The starting design was a 118-residue nanobody directed at a CdiI immunity protein domain-containing protein from Gammaproteobacteria. The structures and outcomes described here are computational predictions, and none has been checked by experiment.

Target: MKDFINIHDYIISSEIVGDWDGQEEEVTDRINSMIHQAYNMFPEDVSTESAEKLFDELWAAVAGQEFVIEAEYDELESWLDTFVRQKLDEIEYD

Starting nanobody: QVQLQESGGGLVQAGGSLRLSCAASGSIFNIRFMGWYRQAPGKEREFVAAIFRGGSESYADSVKGRFTISRDNAKNTVYLQMNSLKPEDTAVYYCAVLVKDGGLRLYWGQGTQVTVSS

A model of the two together, with the target as the first chain:
């Protein structure tokens, strides 16, 4: 288990995603799904700082972006897999 | 509450430069990142650049090497230096700030117009 980060600090509710014209719950579900996927991809030895940085970068990438609601779930999963692999390759950790 | 004040937009010829500023004020505690996004008419908003806690930077591929993000920690102000501007850089540029204070909250500025003429 990965104890270096509390994933609950990054799991969000619909009240904090901003105005999505009534789609706030779906956007929230999609973002939280991406957070869970990224969490499960972290190596066992990733640092707290590196994991938090990756989550901050994920937020920067998805903030206000229509592809979060417009993409199919498999498209989001594929995009996120690529994103996380690229970010983990940038880490000088392990 | 966080308030964002953007400035520095305008009209510039292709090849020119502009520097955008975004000053954050209010309850500015535990900023995760400050960043810039842009939206051209009829297009989706896209990521341009961000500067993260700890000082690391991220850029969209379309602006790498031309744009530089920086932050003045004393003023809680983020800057976007835009060099070698192209007509395709024409857009409304938005400042965004992610804050963690018991939970995550994303704040947006009102936008500043950048127009690059050929």
């Amino acid at each position: 288990m990965k104890d270096f980060i509390n994933i609950h600090d990054y799991i969000i509710s619909s009240e904090i995603v901003g105005d999505w014209d009534g789609q706030e719950e779906e956007v929230t579900d999609r973002i939280n799904s991406m957070i869970h996927q990224a969490y499960n991809m972290f190596p066992e030895d990733v640092s707290t700082e590196s994991a938090e940085k990756l989550f901050d970068e994920l937020w920067a990438a998805v903030a206000g972006q229509e592809f979060v609601i417009e993409a199919e779930y498999d498209e989001l999963e594929s995009w996120l897999d690529t994103f996380v692999r690229q970010k983990l390759d940038e880490i000088e950790y392990d | 509450q966080v308030q964002l004040q953007e400035s520095g937009g305008g009209l510039v010829q292709a090849g020119g430069s502009l520097r955008l500023s975004c000053a954050a004020s209010g309850s500015i505690f535990n900023i995760r990142f400050m960043g810039w996004y842009r939206q051209a008419p009829g297009k989706e908003r896209e990521f341009v650049a961000a500067i993260f806690r700890g000082g690391s930077e991220s850029y969209a591929d379309s602006v790498k090497g031309r744009f530089t993000i920086s932050r003045d920690n004393a003023k809680n102000t983020v800057y976007l230096q835009m060099n070698s501007l192209k007509p395709e850089d024409t857009a409304v540029y938005y400042c965004a700030v992610l804050v963690k204070d018991g939970g995550l909250r994303l704040y947006w500025g009102q936008g500043t117009q950048v127009t690059v003429s050929s």

Residues are numbered sequentially along each chain, without an antibody numbering scheme. The nanobody lay against a largely helical, acidic surface. Its Phe33, Phe47, Phe52, Leu98 and Leu104 covered a patch around target Trp59 and Ala60, while framework Tyr37 and Trp108 met target Ala63. Nanobody Arg32 formed salt bridges with target Glu52 and Asp56, and nanobody Lys100 with target Asp9. All mutations below were in the nanobody, and the starting design was the first lead.

## Design 1

Arg32→Tyr, Ala50→Leu, Phe52→Tyr and Leu104→Trp were together computed to be strongly unfavorable. No reliable binding pose emerged. Removing the Arg32 charge that paired with target Glu52 and Asp56 may have contributed, but the four effects could not be separated.

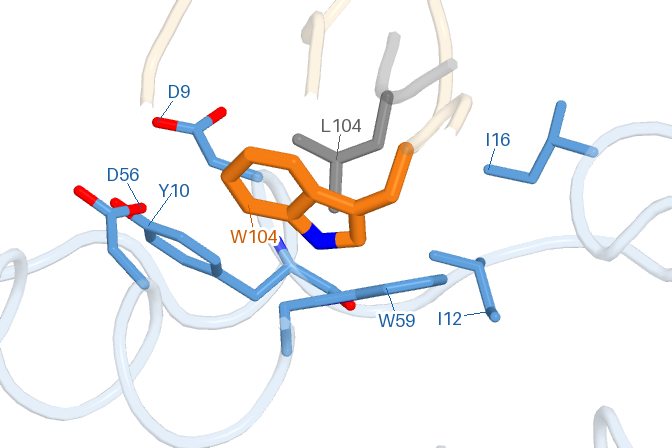
Leu104→Trp overlaid on the earlier pose near target Tyr10 and Trp59, with the old side chain gray, the new one orange and target residues blue. Here and below, any dashes link polar atoms that lie close in one sampled model; the text counts only contacts that most of the models share.

## Design 2

Gly54→Asp with Leu104→Tyr was computed to be favorable. In CDR2, Asp54 formed a salt bridge with target Lys53, where glycine had made no stable contact. In CDR3, Tyr104 kept leucine's contacts with target Tyr10 and Trp59, reached Phe55 and hydrogen-bonded to Asp56. A ring ending in a hydroxyl plausibly suited this aromatic patch with its acidic edge. Both mutations were carried forward as the current lead.

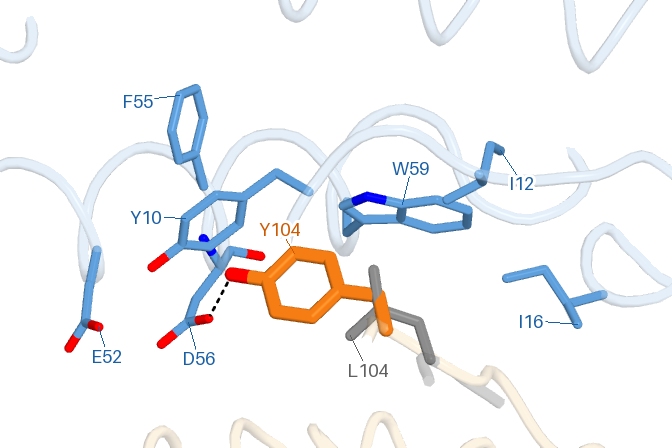
Leu104→Tyr with target Tyr10, Phe55, Asp56 and Trp59.

## Design 3

The combination Phe52→Tyr, Leu98→Ile, Gly102→Thr and Tyr104→Phe was computed to be unfavorable. Tyr52 and Ile98 preserved the earlier contacts, and Thr102 made no lasting one. Phe104 lost both target Phe55 and the hydrogen bonds to Asp56, making the missing hydroxyl a possible cause.

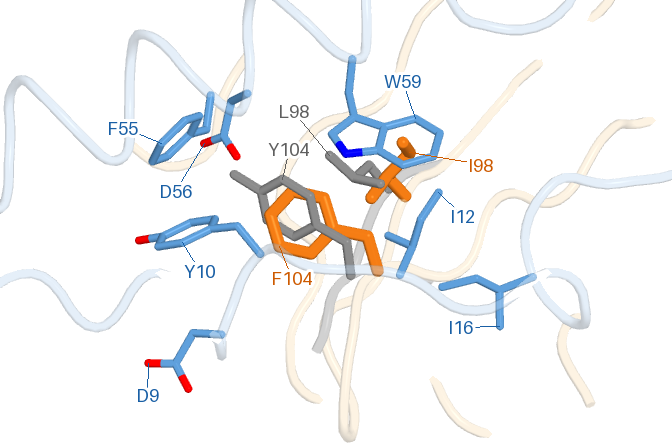
Tyr104→Phe and Leu98→Ile with target Tyr10, Phe55, Asp56 and Trp59.

## Design 4

Phe33→Leu, Ser56→Gly, Leu98→Phe and Tyr104→Thr gave a markedly unfavorable computed result. Leu33, in CDR1, touched target Asp56 but no longer covered Trp59 and Ala60, and Gly56 lost serine's hydrogen bond to target Lys53. Phe98 gained target Ala63, and Thr104 traded its Asp56 hydrogen bonds for ones to the target backbone at Asp9 and Ile11. These gains apparently did not compensate for removing two aromatic rings.

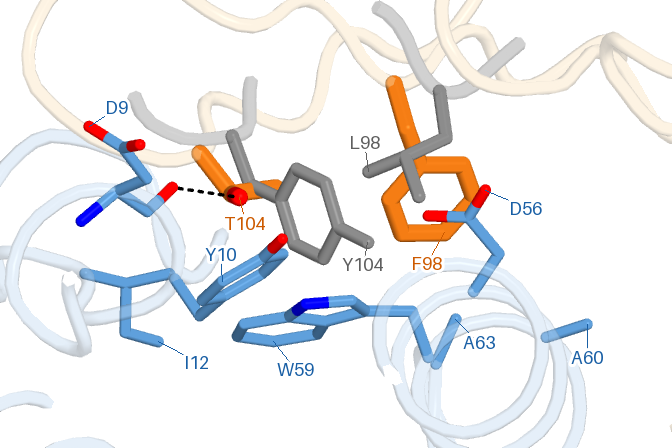
Tyr104→Thr and Leu98→Phe with target Asp9, Tyr10, Trp59 and Ala63.

## Design 5

Ser56→Arg with Lys100→Arg was computed to be roughly neutral. Arg56 exchanged a hydrogen bond to target Lys53 for a salt bridge to Glu57, and Arg100 paired with target Glu52 in place of Asp9. Nanobody Tyr104 also lost some contacts, so gains and losses may have canceled. The current lead was retained.

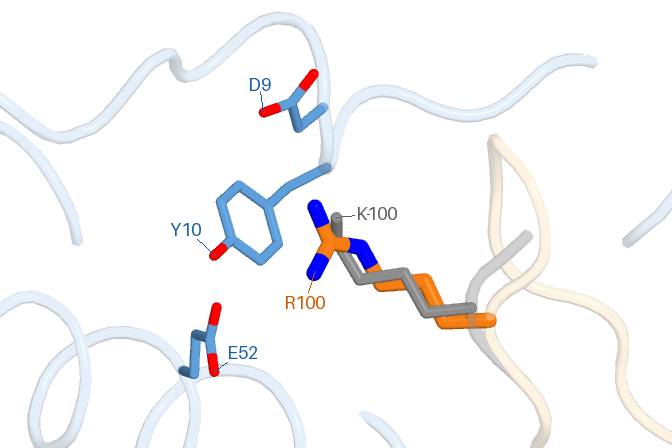
Lys100→Arg with target Asp9, Tyr10 and Glu52.

## Design 6

Introducing Phe33→Trp, Ala50→Pro, Ser56→Arg and Leu98→Phe was computed to be favorable. Trp33 still covered target Trp59 and Ala60 and added a hydrogen bond to the Asp56 backbone, which an indole NH can donate and phenylalanine cannot. Pro50 reached target Ala60, Arg56 paired with target Glu57, and Phe98 stayed against target Trp59. Fuller coverage of the hydrophobic patch may have outweighed the loss of the salt bridge from nanobody Lys100. All four mutations entered the current lead.

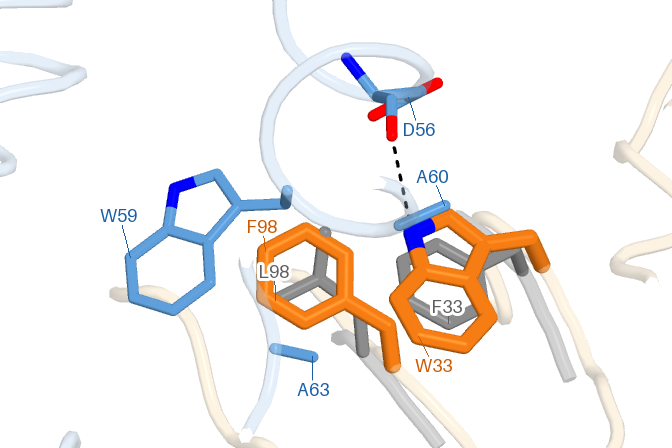
Phe33→Trp and Leu98→Phe with target Asp56, Trp59, Ala60 and Ala63.

## Design 7

For Phe52→Tyr, Asp54→Asn, Phe98→Thr and Arg105→Tyr, the computed effect was highly unfavorable. The complex could not be placed with confidence. The mutations removed the charge facing target Lys53 and a ring resting on target Trp59, and either could have mattered.

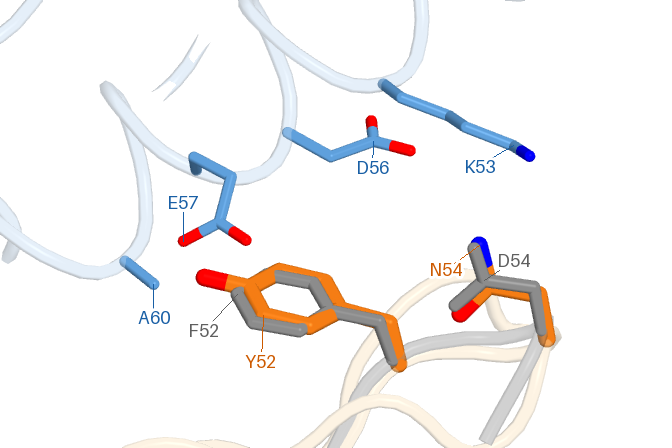
Phe52→Tyr and Asp54→Asn overlaid on the earlier pose near target Lys53, Asp56, Glu57 and Ala60.

## Design 8

Arg32→Ser, Arg56→His, Ser58→Asn and Phe98→Met were jointly computed to be strongly unfavorable. Ser32 hydrogen-bonded to target Asp56, His56 and Asn58 did so to target Glu57, and Met98 remained on target Trp59. The salt bridges of both arginines were gone, however, suggesting that neutral hydrogen bonds were poor substitutes on this acidic helix.

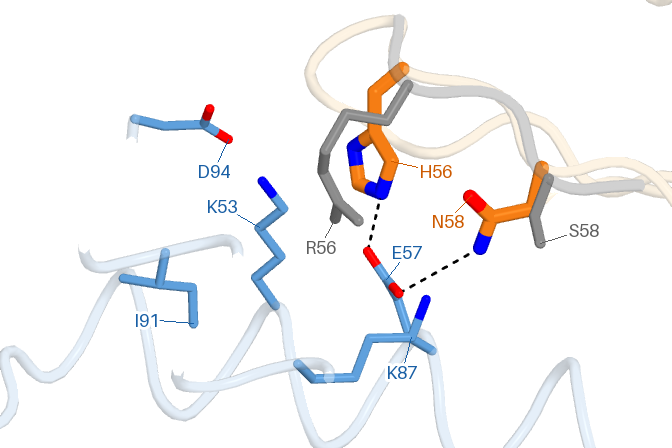
Arg56→His and Ser58→Asn with target Lys53, Glu57 and Lys87.

## Design 9

Pairing Phe98→Leu with Tyr104→Phe was computed to be unfavorable by a wide margin. Leu98 still touched target Trp59. Tyr104 had lain against target Tyr10, Ile12 and Trp59, whereas Phe104 contacted Asp9 and Tyr10. As in design 3, the hydroxyl may have helped to seat the ring, although it was never removed alone.

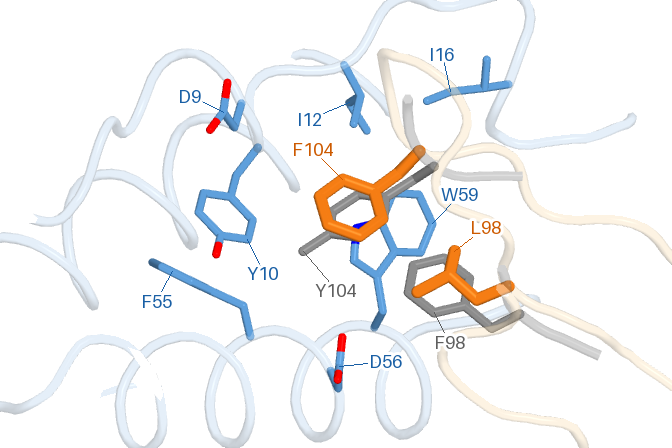
Tyr104→Phe and Phe98→Leu with target Asp9, Tyr10, Ile12 and Trp59.

## Design 10

With Asp54→Trp and Val99→Ile, the computed change was favorable. Trp54 gave up the salt bridge to target Lys53 but spread across Lys53, Asp56 and Glu57, so broad packing seemed able to replace a charge pair here. Position 99 made no stable target contact before or after, though an indirect effect remained possible. Nanobody Trp33 also gained target Ala63, and nanobody Arg56 added a salt bridge to target Glu90. This design became the current lead.

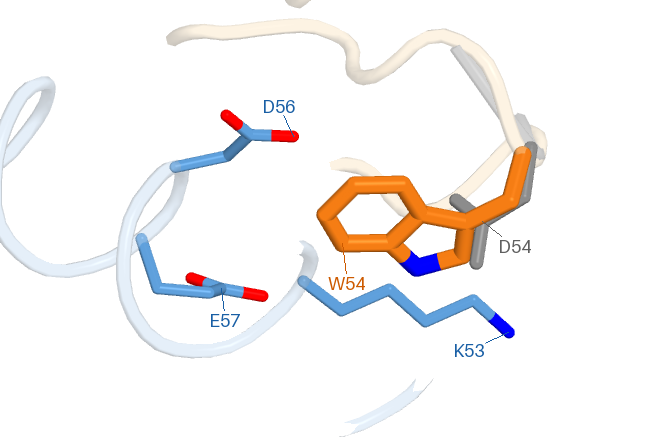
Asp54→Trp with target Lys53, Asp56 and Glu57.

## Design 11

Arg32→Ser, Pro50→Arg, Phe98→Tyr and Leu106→Ser were computed to be very unfavorable, leaving no dependable pose. Besides removing the Arg32 salt bridges, they put charged or polar groups where nonpolar side chains had met target Trp59, Ala60 and Ala63, probably a poor match for that surface.

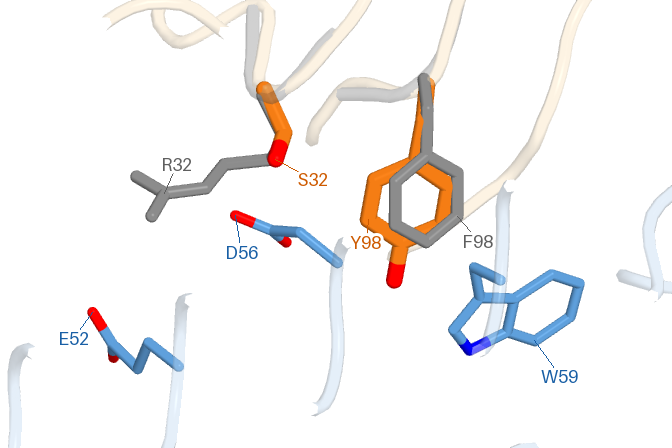
Phe98→Tyr and Arg32→Ser overlaid on the earlier pose near target Glu52, Asp56 and Trp59.

## Design 12

The computed outcome of Phe98→Gly with Arg105→Ser was strongly unfavorable. Position 105 only grazed target Ile16 in either form. Gly98 lost contact with target Trp59, and nanobody Trp33 lost its backbone hydrogen bond to the target, suggesting that the Phe98 ring had also supported nearby contacts.

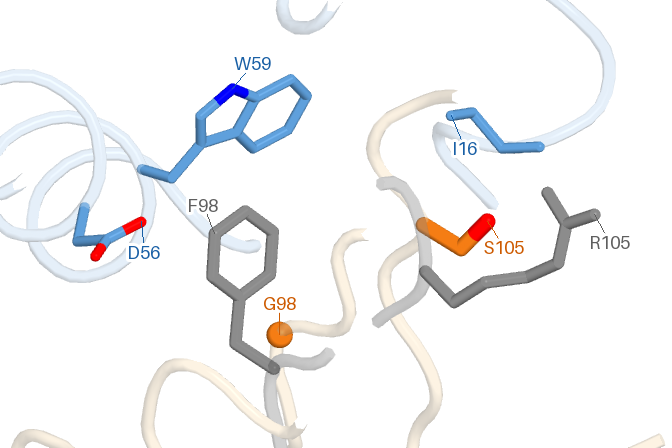
Phe98→Gly and Arg105→Ser with target Ile16, Asp56 and Trp59.

## Design 13

Phe52→Leu and Lys100→Asn were computed to be highly unfavorable in combination. Leu52 retained target Asp56 and Glu57 but fell short of Ala60, while Asn100 lost lysine's contact with target Tyr10. Both shorter side chains appeared to leave part of the surface uncovered.

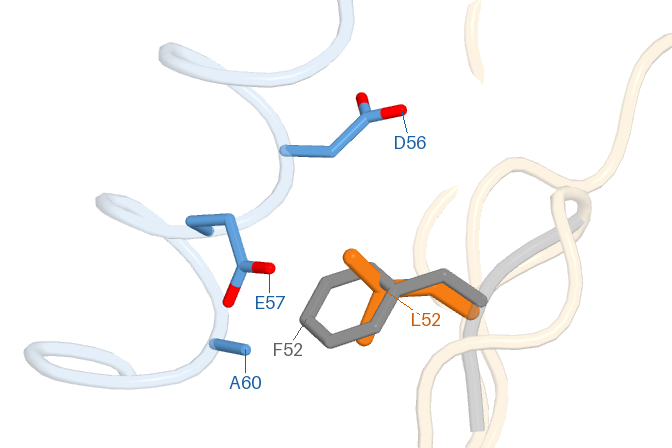
Phe52→Leu with target Asp56, Glu57 and Ala60.

## Design 14

Combining Phe52→Ser, Phe98→Leu, Lys100→Asn and Leu106→Tyr was computed to be markedly unfavorable. The pose became uncertain. All four original residues had packed against the target, at sites including Ala60, Trp59 and Tyr10, so no single cause could be assigned.

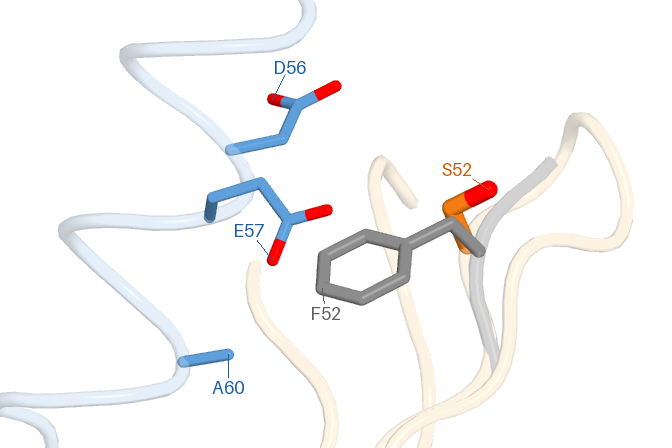
Phe52→Ser overlaid on the earlier pose near target Asp56, Glu57 and Ala60.

## Design 15

Tyr104→His with Leu106→Asn had a large, unfavorable computed effect. No convincing pose was obtained. Both original CDR3 residues had lain on target Trp59, and their more polar replacements presumably covered it less well.

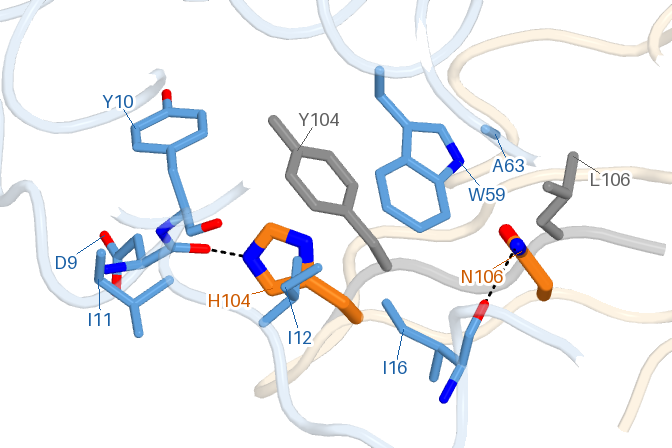
Tyr104→His and Leu106→Asn with target Tyr10, Ile12, Trp59 and Ala63.

## Design 16

Phe98→Leu plus Lys100→Ile was computed to be unfavorable. Leu98 kept its contact with target Trp59, but Ile100 did not reach target Tyr10, and nanobody Trp33 lost target Ala63. Together with design 13, this hinted that a long side chain was useful at position 100.

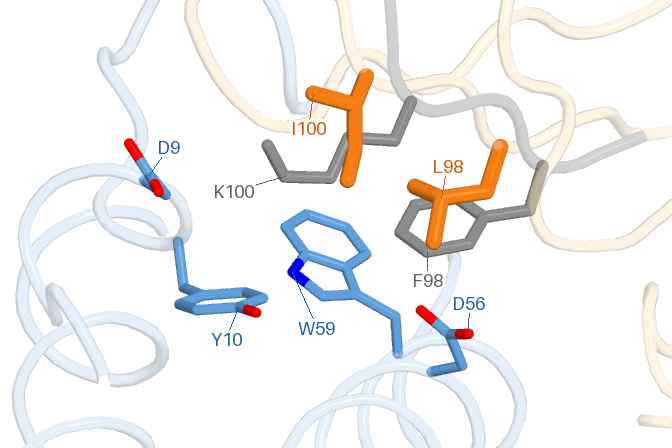
Phe98→Leu and Lys100→Ile with target Asp9, Tyr10 and Trp59.

## Design 17

Arg32→Tyr and Trp54→Leu were computed to be strongly unfavorable. The design had no trustworthy pose. It lacked both the charge facing target Glu52 and Asp56 and the large ring over target Lys53 to Glu57. Every design that replaced Arg32 fared much worse, although each carried other mutations.

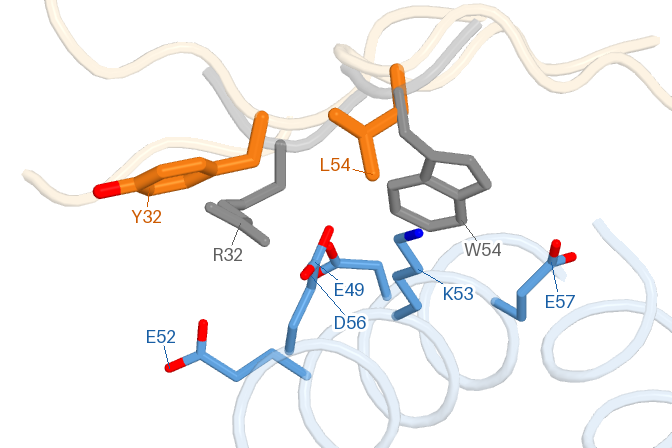
Arg32→Tyr and Trp54→Leu overlaid on the earlier pose near target Glu52, Lys53, Asp56 and Glu57.

## Final design

Design 10 was the best overall. It was computed to be far more favorable than the start and had a confidently predicted interface. It differed by Phe33→Trp, Ala50→Pro, Gly54→Trp, Ser56→Arg, Leu98→Phe, Val99→Ile and Leu104→Tyr.

Final nanobody: QVQLQESGGGLVQAGGSLRLSCAASGSIFNIRWMGWYRQAPGKEREFVAPIFRWGRESYADSVKGRFTISRDNAKNTVYLQMNSLKPEDTAVYYCAVFIKDGGYRLYWGQGTQVTVSS

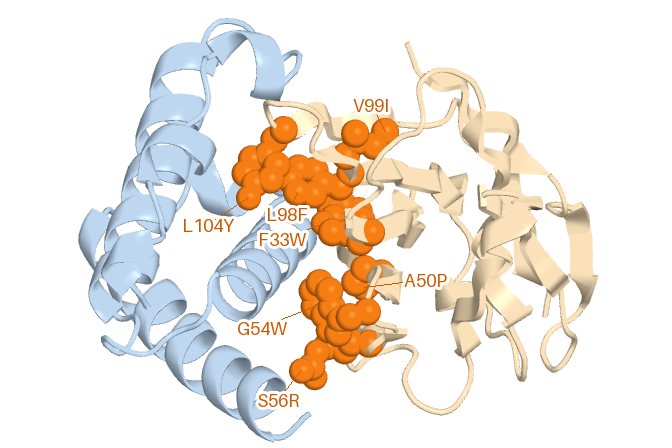
The final complex, with the target pale blue, the nanobody pale orange and side chains that differ from the start as orange spheres.

Because mutations always came in groups, preferences at individual positions remained inferences. The predictions favored aromatic and nonpolar coverage of target Trp59, Ala60 and Ala63, supplied by nanobody Trp33, Pro50, Phe52, Phe98 and Leu106 alongside framework Tyr37, Phe47 and Trp108. Near target Tyr10, they favored tyrosine at nanobody position 104 and a long basic side chain at 100. Along the charged helix, they favored nanobody Arg32 against target Glu52 and Asp56, a broad ring at nanobody position 54 over target Lys53, and nanobody Arg56 toward target Glu57 and Glu90. They disfavored designs that removed the charge at position 32, shrank the interface rings or put polar side chains on the hydrophobic patch.